# Tuning a minibinder against an antitoxin domain

The target is an antitoxin Xre/MbcA/ParS-like toxin-binding domain-containing protein from Pseudomonadaceae.

Target sequence: MLSGIQADDYRQRRARLLGLPEHATDVDVHSHIINGIPVAHLATLLSNGDINAHACEQVTPALGQKQRPTDRITAPDASSDNRLSADESDRLFRVVHAIVVAEILFGSRDKAQRWLSKPKDRFSGNSPIQMLTSTAGAWLVQELLTQLAEGFVL

Starting binder: SEANRKFLKRVLPAAQRLYRLLLQSVKHRKKSKKGKKKGKKLRKKVYMHAKLLLDALKDFFDDEDAKNPDFRALFAFLKEIERSVKKESRKD

A model of the two together, with the target as the first chain:
Amino acid sequence: MLSGIQADDYRQRRARLLGLPEHATDVDVHSHIINGIPVAHLATLLSNGDINAHACEQVTPALGQKQRPTDRITAPDASSDNRLSADESDRLFRVVHAIVVAEILFGSRDKAQRWLSKPKDRFSGNSPIQMLTSTAGAWLVQELLTQLAEGFVL
Amino acid sequence: SEANRKFLKRVLPAAQRLYRLLLQSVKHRKKSKKGKKKGKKLRKKVYMHAKLLLDALKDFFDDEDAKNPDFRALFAFLKEIERSVKKESRKD
Repeated sequence: MLSGIQADDYRQRRARLLGLPEHATDVDVHSHIINGIPVAHLATLLSNGDINAHACEQVTPALGQKQRPTDRITAPDASSDNRLSADESDRLFRVVHAIVVAEILFGSRDKAQRWLSKPKDRFSGNSPIQMLTSTAGAWLVQELLTQLAEGFVL
Repeated sequence: SEANRKFLKRVLPAAQRLYRLLLQSVKHRKKSKKGKKKGKKLRKKVYMHAKLLLDALKDFFDDEDAKNPDFRALFAFLKEIERSVKKESRKD
């Protein structure tokens, strides 16, 4: 667990953003990703401002197409639930993780999203959010978050 | 701007701690070979965290917020820590 971050606070915020019960375990999160997080949930996060458009594009570029987000959201049926792929859900998990950690460290969801969306010299002009499209990039973002958290409690 | 004030109140104690650690790192230099290495490691951490906090301040505040005396004082303090770490590191 990152220095200065309470595990219960982190897990509760993560569960809320992933659409899981407050007491969801790490295994529950894994299963949610593998089963596919509902597209409707992603749309709600975007609509509520819980994630911004920049972050949404890193989860699923396909939702950036003009006709698809509303089509996927507005055409529900019993068996063809629009769900993100496992890969898209894993990217959403990475985005959620970064937002929750930064939110706790900065004290503001809005500030966390702004900071995570700004280009960084250490990422050659990519934002932390842009780095999350690969596992290698996610590791570098985690390193940044760890360094930042340590600075607040050093 | 209430969020900005809250963030500044959080950063100030962190900056004060970085300054104390810088002073502690200078004390380590004179003690021993292990103390010199420990002080050098500590200065690298102080420098990295000061830069991270400066970056966050830049990202959070627009030009109007940058005129806030508390922001300006804190930013200047972190810049001074950054410069002081560089100066002390040249003695290594």

All structures and binding outcomes here are computed predictions, and none comes from an experiment.

## Around the target's Gln147, Phe106 and Lys111

The binder's Met48, in its second helix, rests against the target's Gln147. Is the M48I candidate predicted to bind more strongly?

No, it appears comparable, and the parent sequence stays as it is. Ile48 also lies against Gln147, suggesting that either nonpolar side chain can supply this contact.

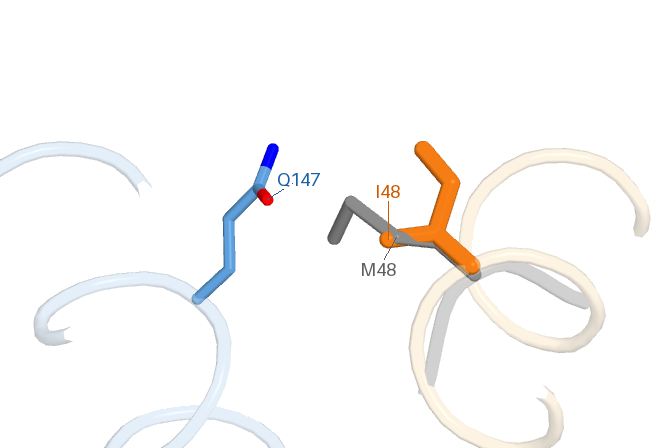
M48I beside target Gln147, with the old side chain in gray, the new one in orange and the target in blue. Throughout, dashed lines are the polar contacts of just the one model drawn; the discussion ignores those that don't recur across predictions.

Binder Phe60, late in the second helix, touches target Phe106, Lys111 and Trp115 and makes a backbone hydrogen bond to Lys111. Is F60Y an improvement over the parent sequence?

Yes, a large predicted improvement, and it is carried forward. Tyr60 gives up Trp115 but keeps the other contacts and hydrogen-bonds to the backbone of Phe106. The added hydroxyl probably anchors the ring. Contacts also shift in the first helix, where binder Arg10 gains a hydrogen bond to the backbone of target Ile104, while binder Asn4 loses its bond to target Lys111.

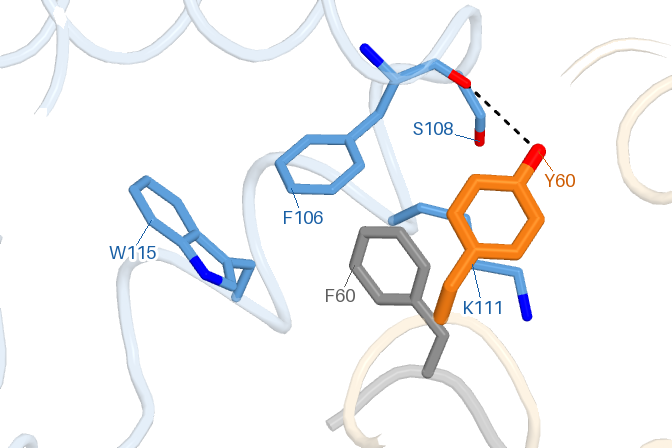
F60Y among target Phe106, Ser108, Lys111 and Trp115.

The binder's Asn4 now only grazes target Lys111. If we make N4Q, do we lose affinity?

Yes, predicted affinity falls, so Asn4 stays. Gln4 finds no stable partner, and binder His49 loses its hold on target Gln147. Other contacts come and go, hinting at a shifted fit without clearly explaining the decline.

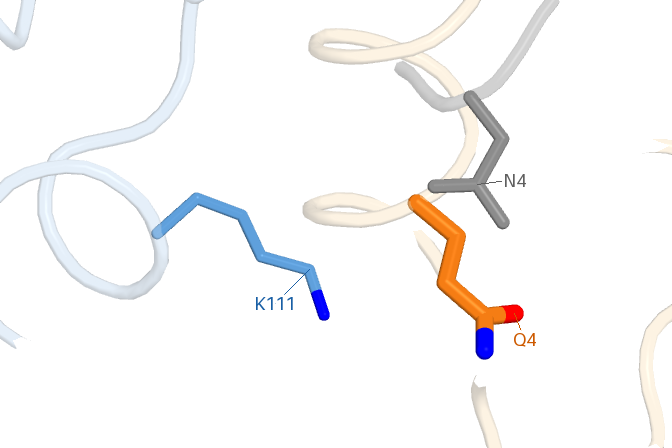
N4Q with target Lys111.

## The target's Trp115 patch and C-terminal end

Binder Asp59, in the second helix, lies against target Trp115 and Lys118, forms a salt bridge with Lys120 and makes a backbone hydrogen bond to Arg114. Is D59W predicted to bind more strongly?

Yes, it appears to, and the parent sequence becomes D59W/F60Y. Trp59 loses the salt bridge but keeps the rest, and binder Asp55 now settles against target Lys120. The broad indole ring may cover Trp115 and the hydrocarbon stem of Lys118 well enough to outweigh the lost charge pair.

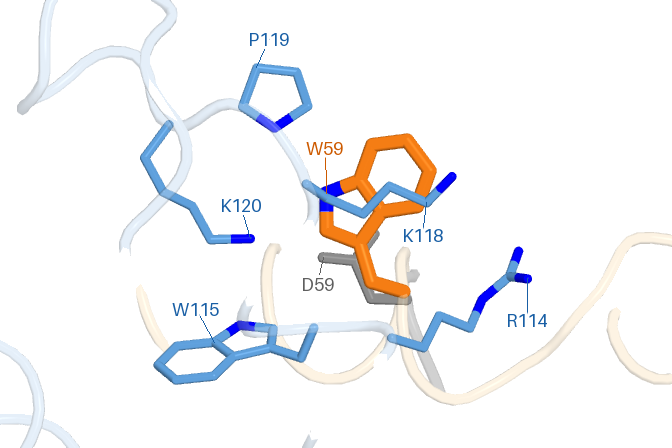
D59W with target Arg114, Trp115, Lys118 and Lys120.

Binder Ala14, in the first helix, scarcely reaches target Gly151 and Phe152. Does A14R improve on the parent sequence?

No, it is predicted to be a large step backward. Arg14 contacts target Gly151, Phe152 and Val153 and hydrogen-bonds to the backbone of Leu154. However, binder Arg17 and His49 each lose a hydrogen bond, and binder Leu53 leaves target Phe152. The long side chain probably crowds out more useful interactions.

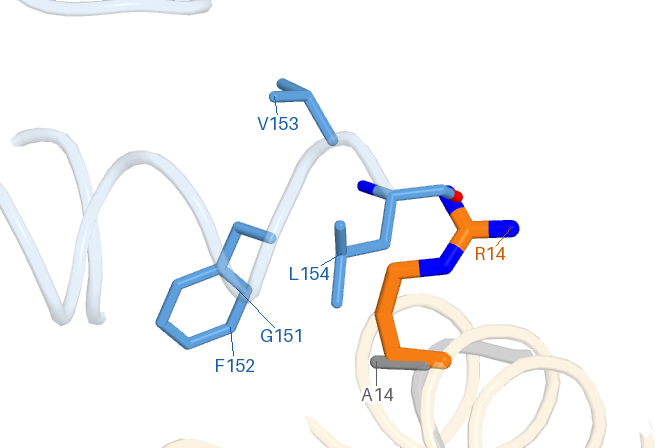
A14R with target Gly151, Phe152, Val153 and Leu154.

Binder Asp55, in the second helix, hydrogen-bonds to target Trp115 and forms a salt bridge with Lys120. If we make D55Y, do we lose affinity?

Yes, predicted affinity falls sharply. The candidate cannot be placed reliably on the target, so its contacts are unknown. Losing a compact acid that serves both partners is a plausible cause.

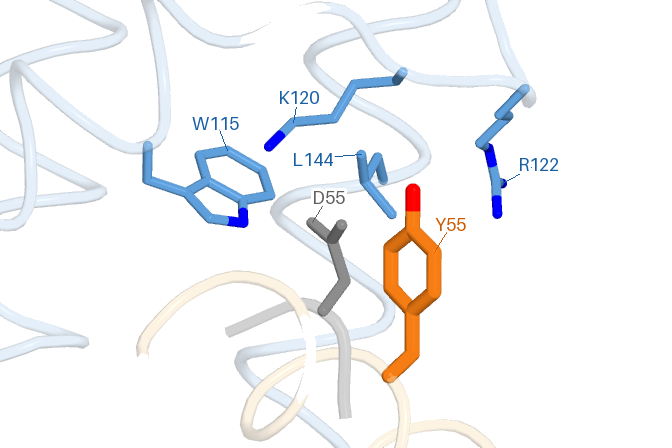
D55Y with target Trp115, Lys120, Arg122 and Leu144.

From the first helix, binder Arg17 hydrogen-bonds to the backbones of target Phe152 and Leu154 and leans on Leu154. Is R17Y predicted to bind more strongly?

No, it appears to bind far more weakly. Tyr17 still touches Leu154 but makes neither hydrogen bond. A rigid ring probably cannot replace arginine's flexible reach and multiple donors, which suit exposed backbone oxygens.

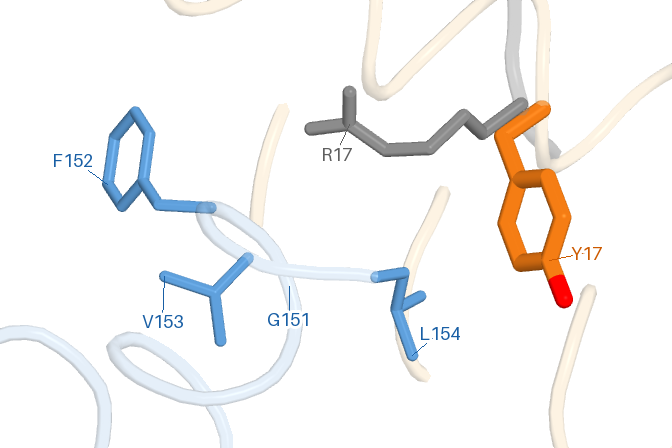
R17Y with target Gly151, Phe152, Val153 and Leu154.

Is D55L, which replaces the binder aspartate paired with target Trp115 and Lys120, an improvement over the parent sequence?

No, the prediction is a major setback. Leu55 touches target Leu148 instead, and binder Met48 and His49 lose contacts with target Gln147. Leucine resembles aspartate in shape, but its side chain can neither accept a hydrogen bond nor pair with lysine, which likely unsettles the fit.

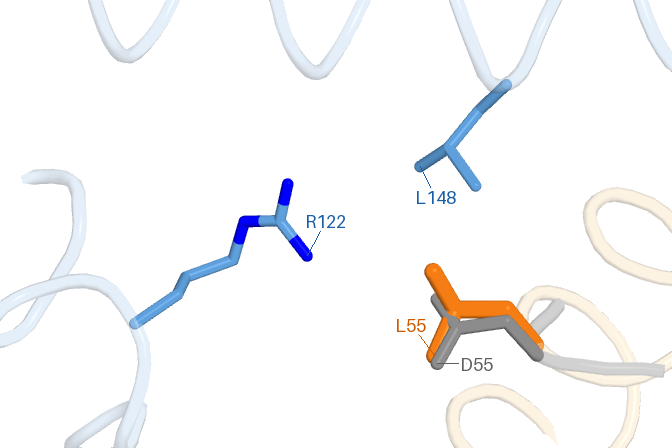
D55L with target Arg122 and Leu148, the old binder overlaid on the new pose.

Binder Leu18, in the first helix, just brushes target Leu154. Does making L18F cost affinity?

No, predicted affinity is kept, though without a gain the parent sequence retains leucine. Phe18 lies against target Gly151 and Leu154, while binder Val11 loses contact with target Phe152. The two effects may cancel.

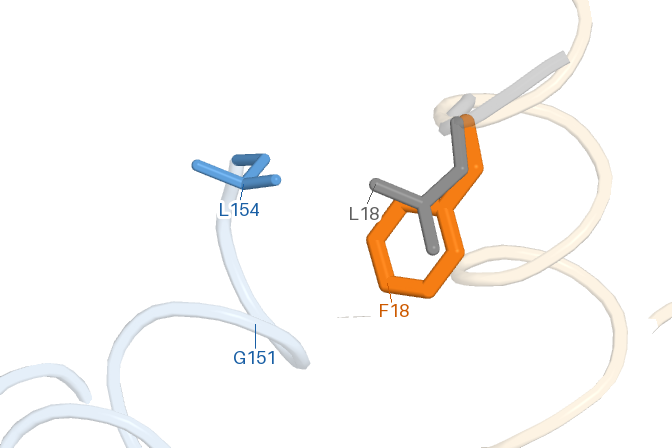
L18F with target Gly151 and Leu154.

## The target's Arg114 and its last helix

Binder Asp62, at the end of the second helix, makes only glancing contact with target Arg114. Is D62A predicted to bind more strongly?

Yes, it appears stronger, and the parent sequence becomes D59W/F60Y/D62A. Ala62 hardly touches Arg114 either, but neighboring binder Asp63 gains a salt bridge with it. The benefit is probably indirect, with a small, uncharged residue letting the adjacent loop position its own acid.

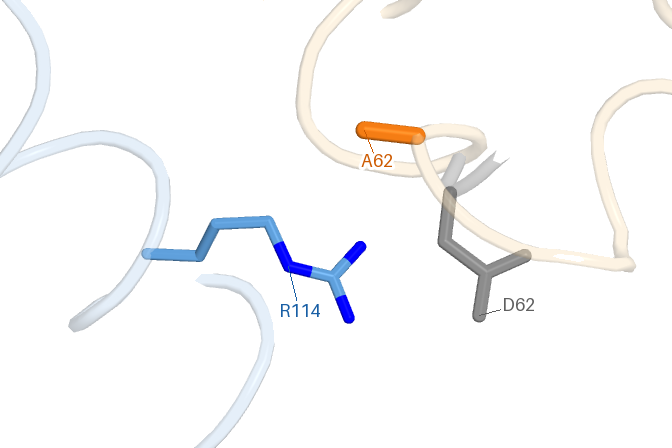
D62A with target Arg114.

Binder Met48 still rests on target Gln147. Is M48R an improvement over the parent sequence?

No, it is a predicted step backward. Arg48 only skims Gln147. Since isoleucine keeps this contact and is tolerated, the position seems to prefer nonpolar packing to a positive charge.

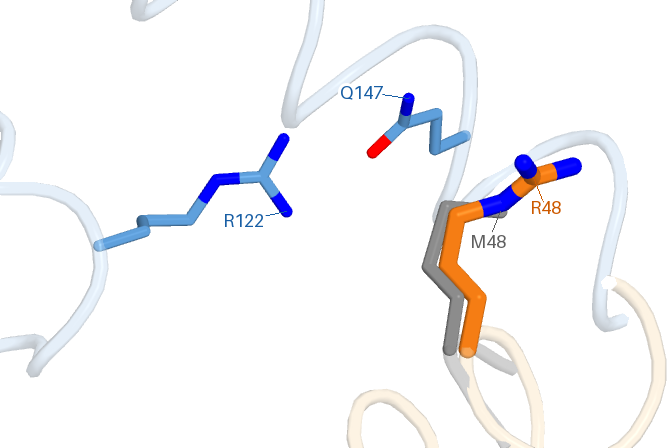
M48R with target Arg122 and Gln147.

If we make R17F, removing the binder arginine that bonds to the backbones of target Phe152 and Leu154, do we lose affinity?

Yes, affinity is expected to fall. Like tyrosine, Phe17 keeps the Leu154 contact and loses both hydrogen bonds. Together, these candidates suggest that packing alone is not enough here.

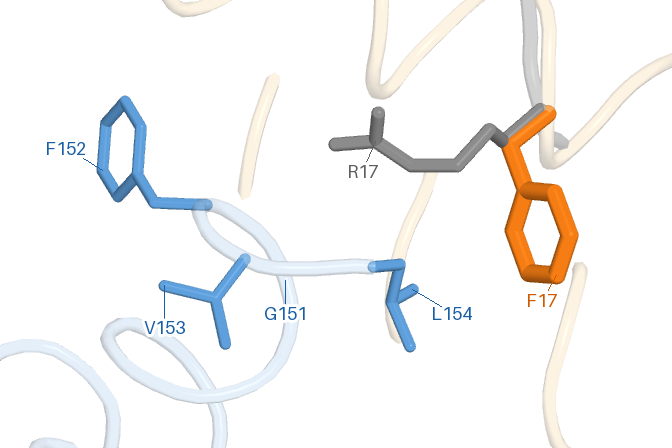
R17F with target Gly151, Phe152, Val153 and Leu154.

Binder His49, in the second helix, sits against target Glu150, Gly151 and Leu154. Is H49V predicted to bind more strongly?

No, it appears about equal, and histidine stays. Val49 keeps Gly151 and Leu154 but no longer reaches Glu150, suggesting that this last contact is dispensable.

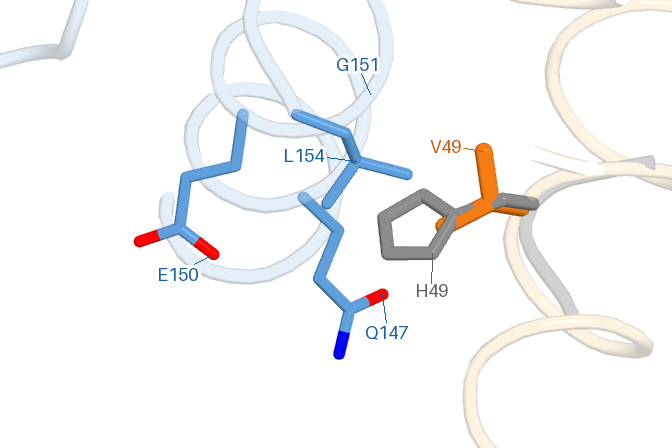
H49V with target Gln147, Glu150, Gly151 and Leu154.

Does H49R, replacing that same histidine beside target Glu150, Gly151 and Leu154, improve on the parent sequence?

No, predicted binding is worse. Arg49 forms a salt bridge with Glu150 and still touches Leu154, but it leaves Gly151, and binder Leu53 loses target Phe152. The close packing that histidine and valine both preserve seems worth more than the new charge pair.

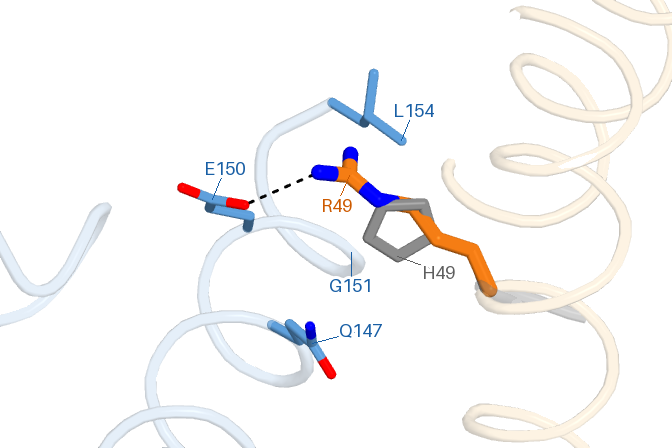
H49R with target Gln147, Glu150, Gly151 and Leu154.

## The target's stretch from Lys111 to Lys120

Binder Asp55 still engages target Trp115 and Lys120. If we make D55E, do we lose affinity?

Yes, predicted affinity drops steeply. Glu55 keeps the same interactions, so the contacts do not explain the result. Binder Asp65 loses a salt bridge to target Lys111, but that also happens with the tolerated H49V. Glutamate's extra methylene may strain an arrangement that fits aspartate.

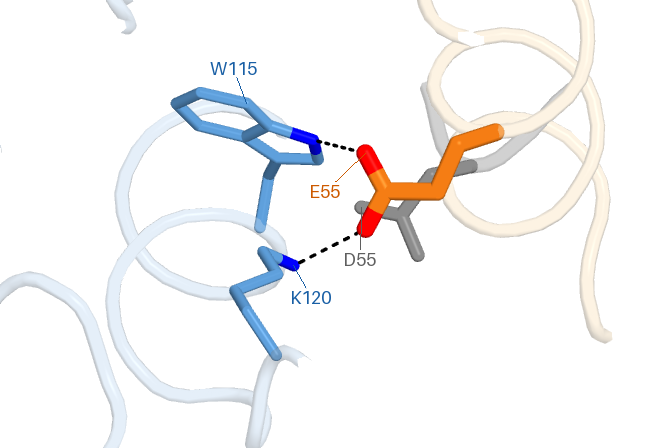
D55E with target Trp115 and Lys120.

Binder Ala62 lies just within reach of target Arg114. Is A62T predicted to bind more strongly?

No, it appears to bind more weakly. Thr62 only brushes target Lys111 and Arg114, and the salt bridge from binder Asp63 to Arg114 disappears. That bridge forms with alanine at position 62 but not with aspartate or threonine, so the loop may need a small, helix-favoring neighbor.

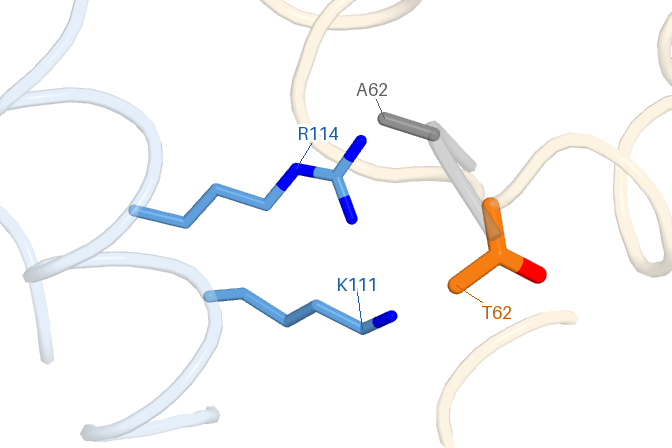
A62T with target Lys111 and Arg114.

## The interface as a whole

The best candidate overall is D59W/F60Y/D62A, predicted to bind far better than the starting binder.

Final sequence: SEANRKFLKRVLPAAQRLYRLLLQSVKHRKKSKKGKKKGKKLRKKVYMHAKLLLDALKWYFADEDAKNPDFRALFAFLKEIERSVKKESRKD

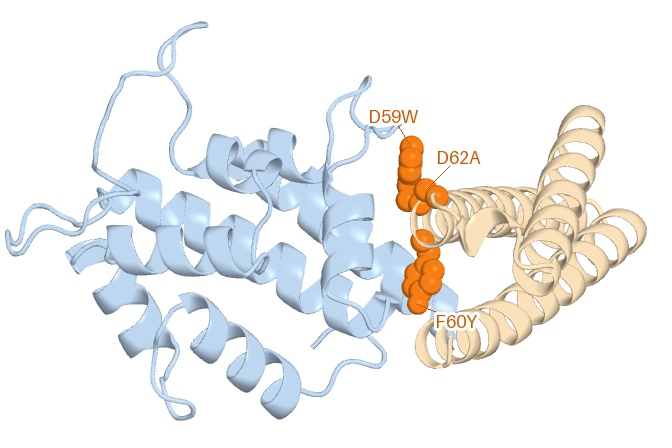
The final complex, with the target in pale blue, the binder in pale orange and the side chains that differ from the start as orange spheres.

What does this target want from a binder?

The predictions favor aromatic residues late in the binder's second helix: tyrosine at 60 against target Phe106 and Lys111, and tryptophan at 59 over target Arg114, Trp115 and Lys118. The hydrogen bond from Tyr60 to Phe106 is absent from the final complex, so its role remains uncertain. Alanine is favored at binder position 62, beside a loop whose Asp63 and Asp65 pair with the target's positive charges.

They also favor keeping two polar anchors on the binder: Asp55 for target Trp115 and Lys120, and Arg17 for the target's C-terminal backbone. Binder positions 48, 49 and 18 tolerate the nonpolar alternatives tried. Binder Phe7, Arg10, Val11, Leu52, Leu53 and Ala56 cover a largely hydrophobic surface that includes target Phe106, Leu148 and Phe152, though no candidate varies them.

On the binder, the predictions argue against replacing Asp55, even with glutamate, and against aromatic rings at 17, glutamine at 4, threonine at 62 and arginine at 14, 48 or 49. A new contact is not favored for its own sake, because it may displace better ones.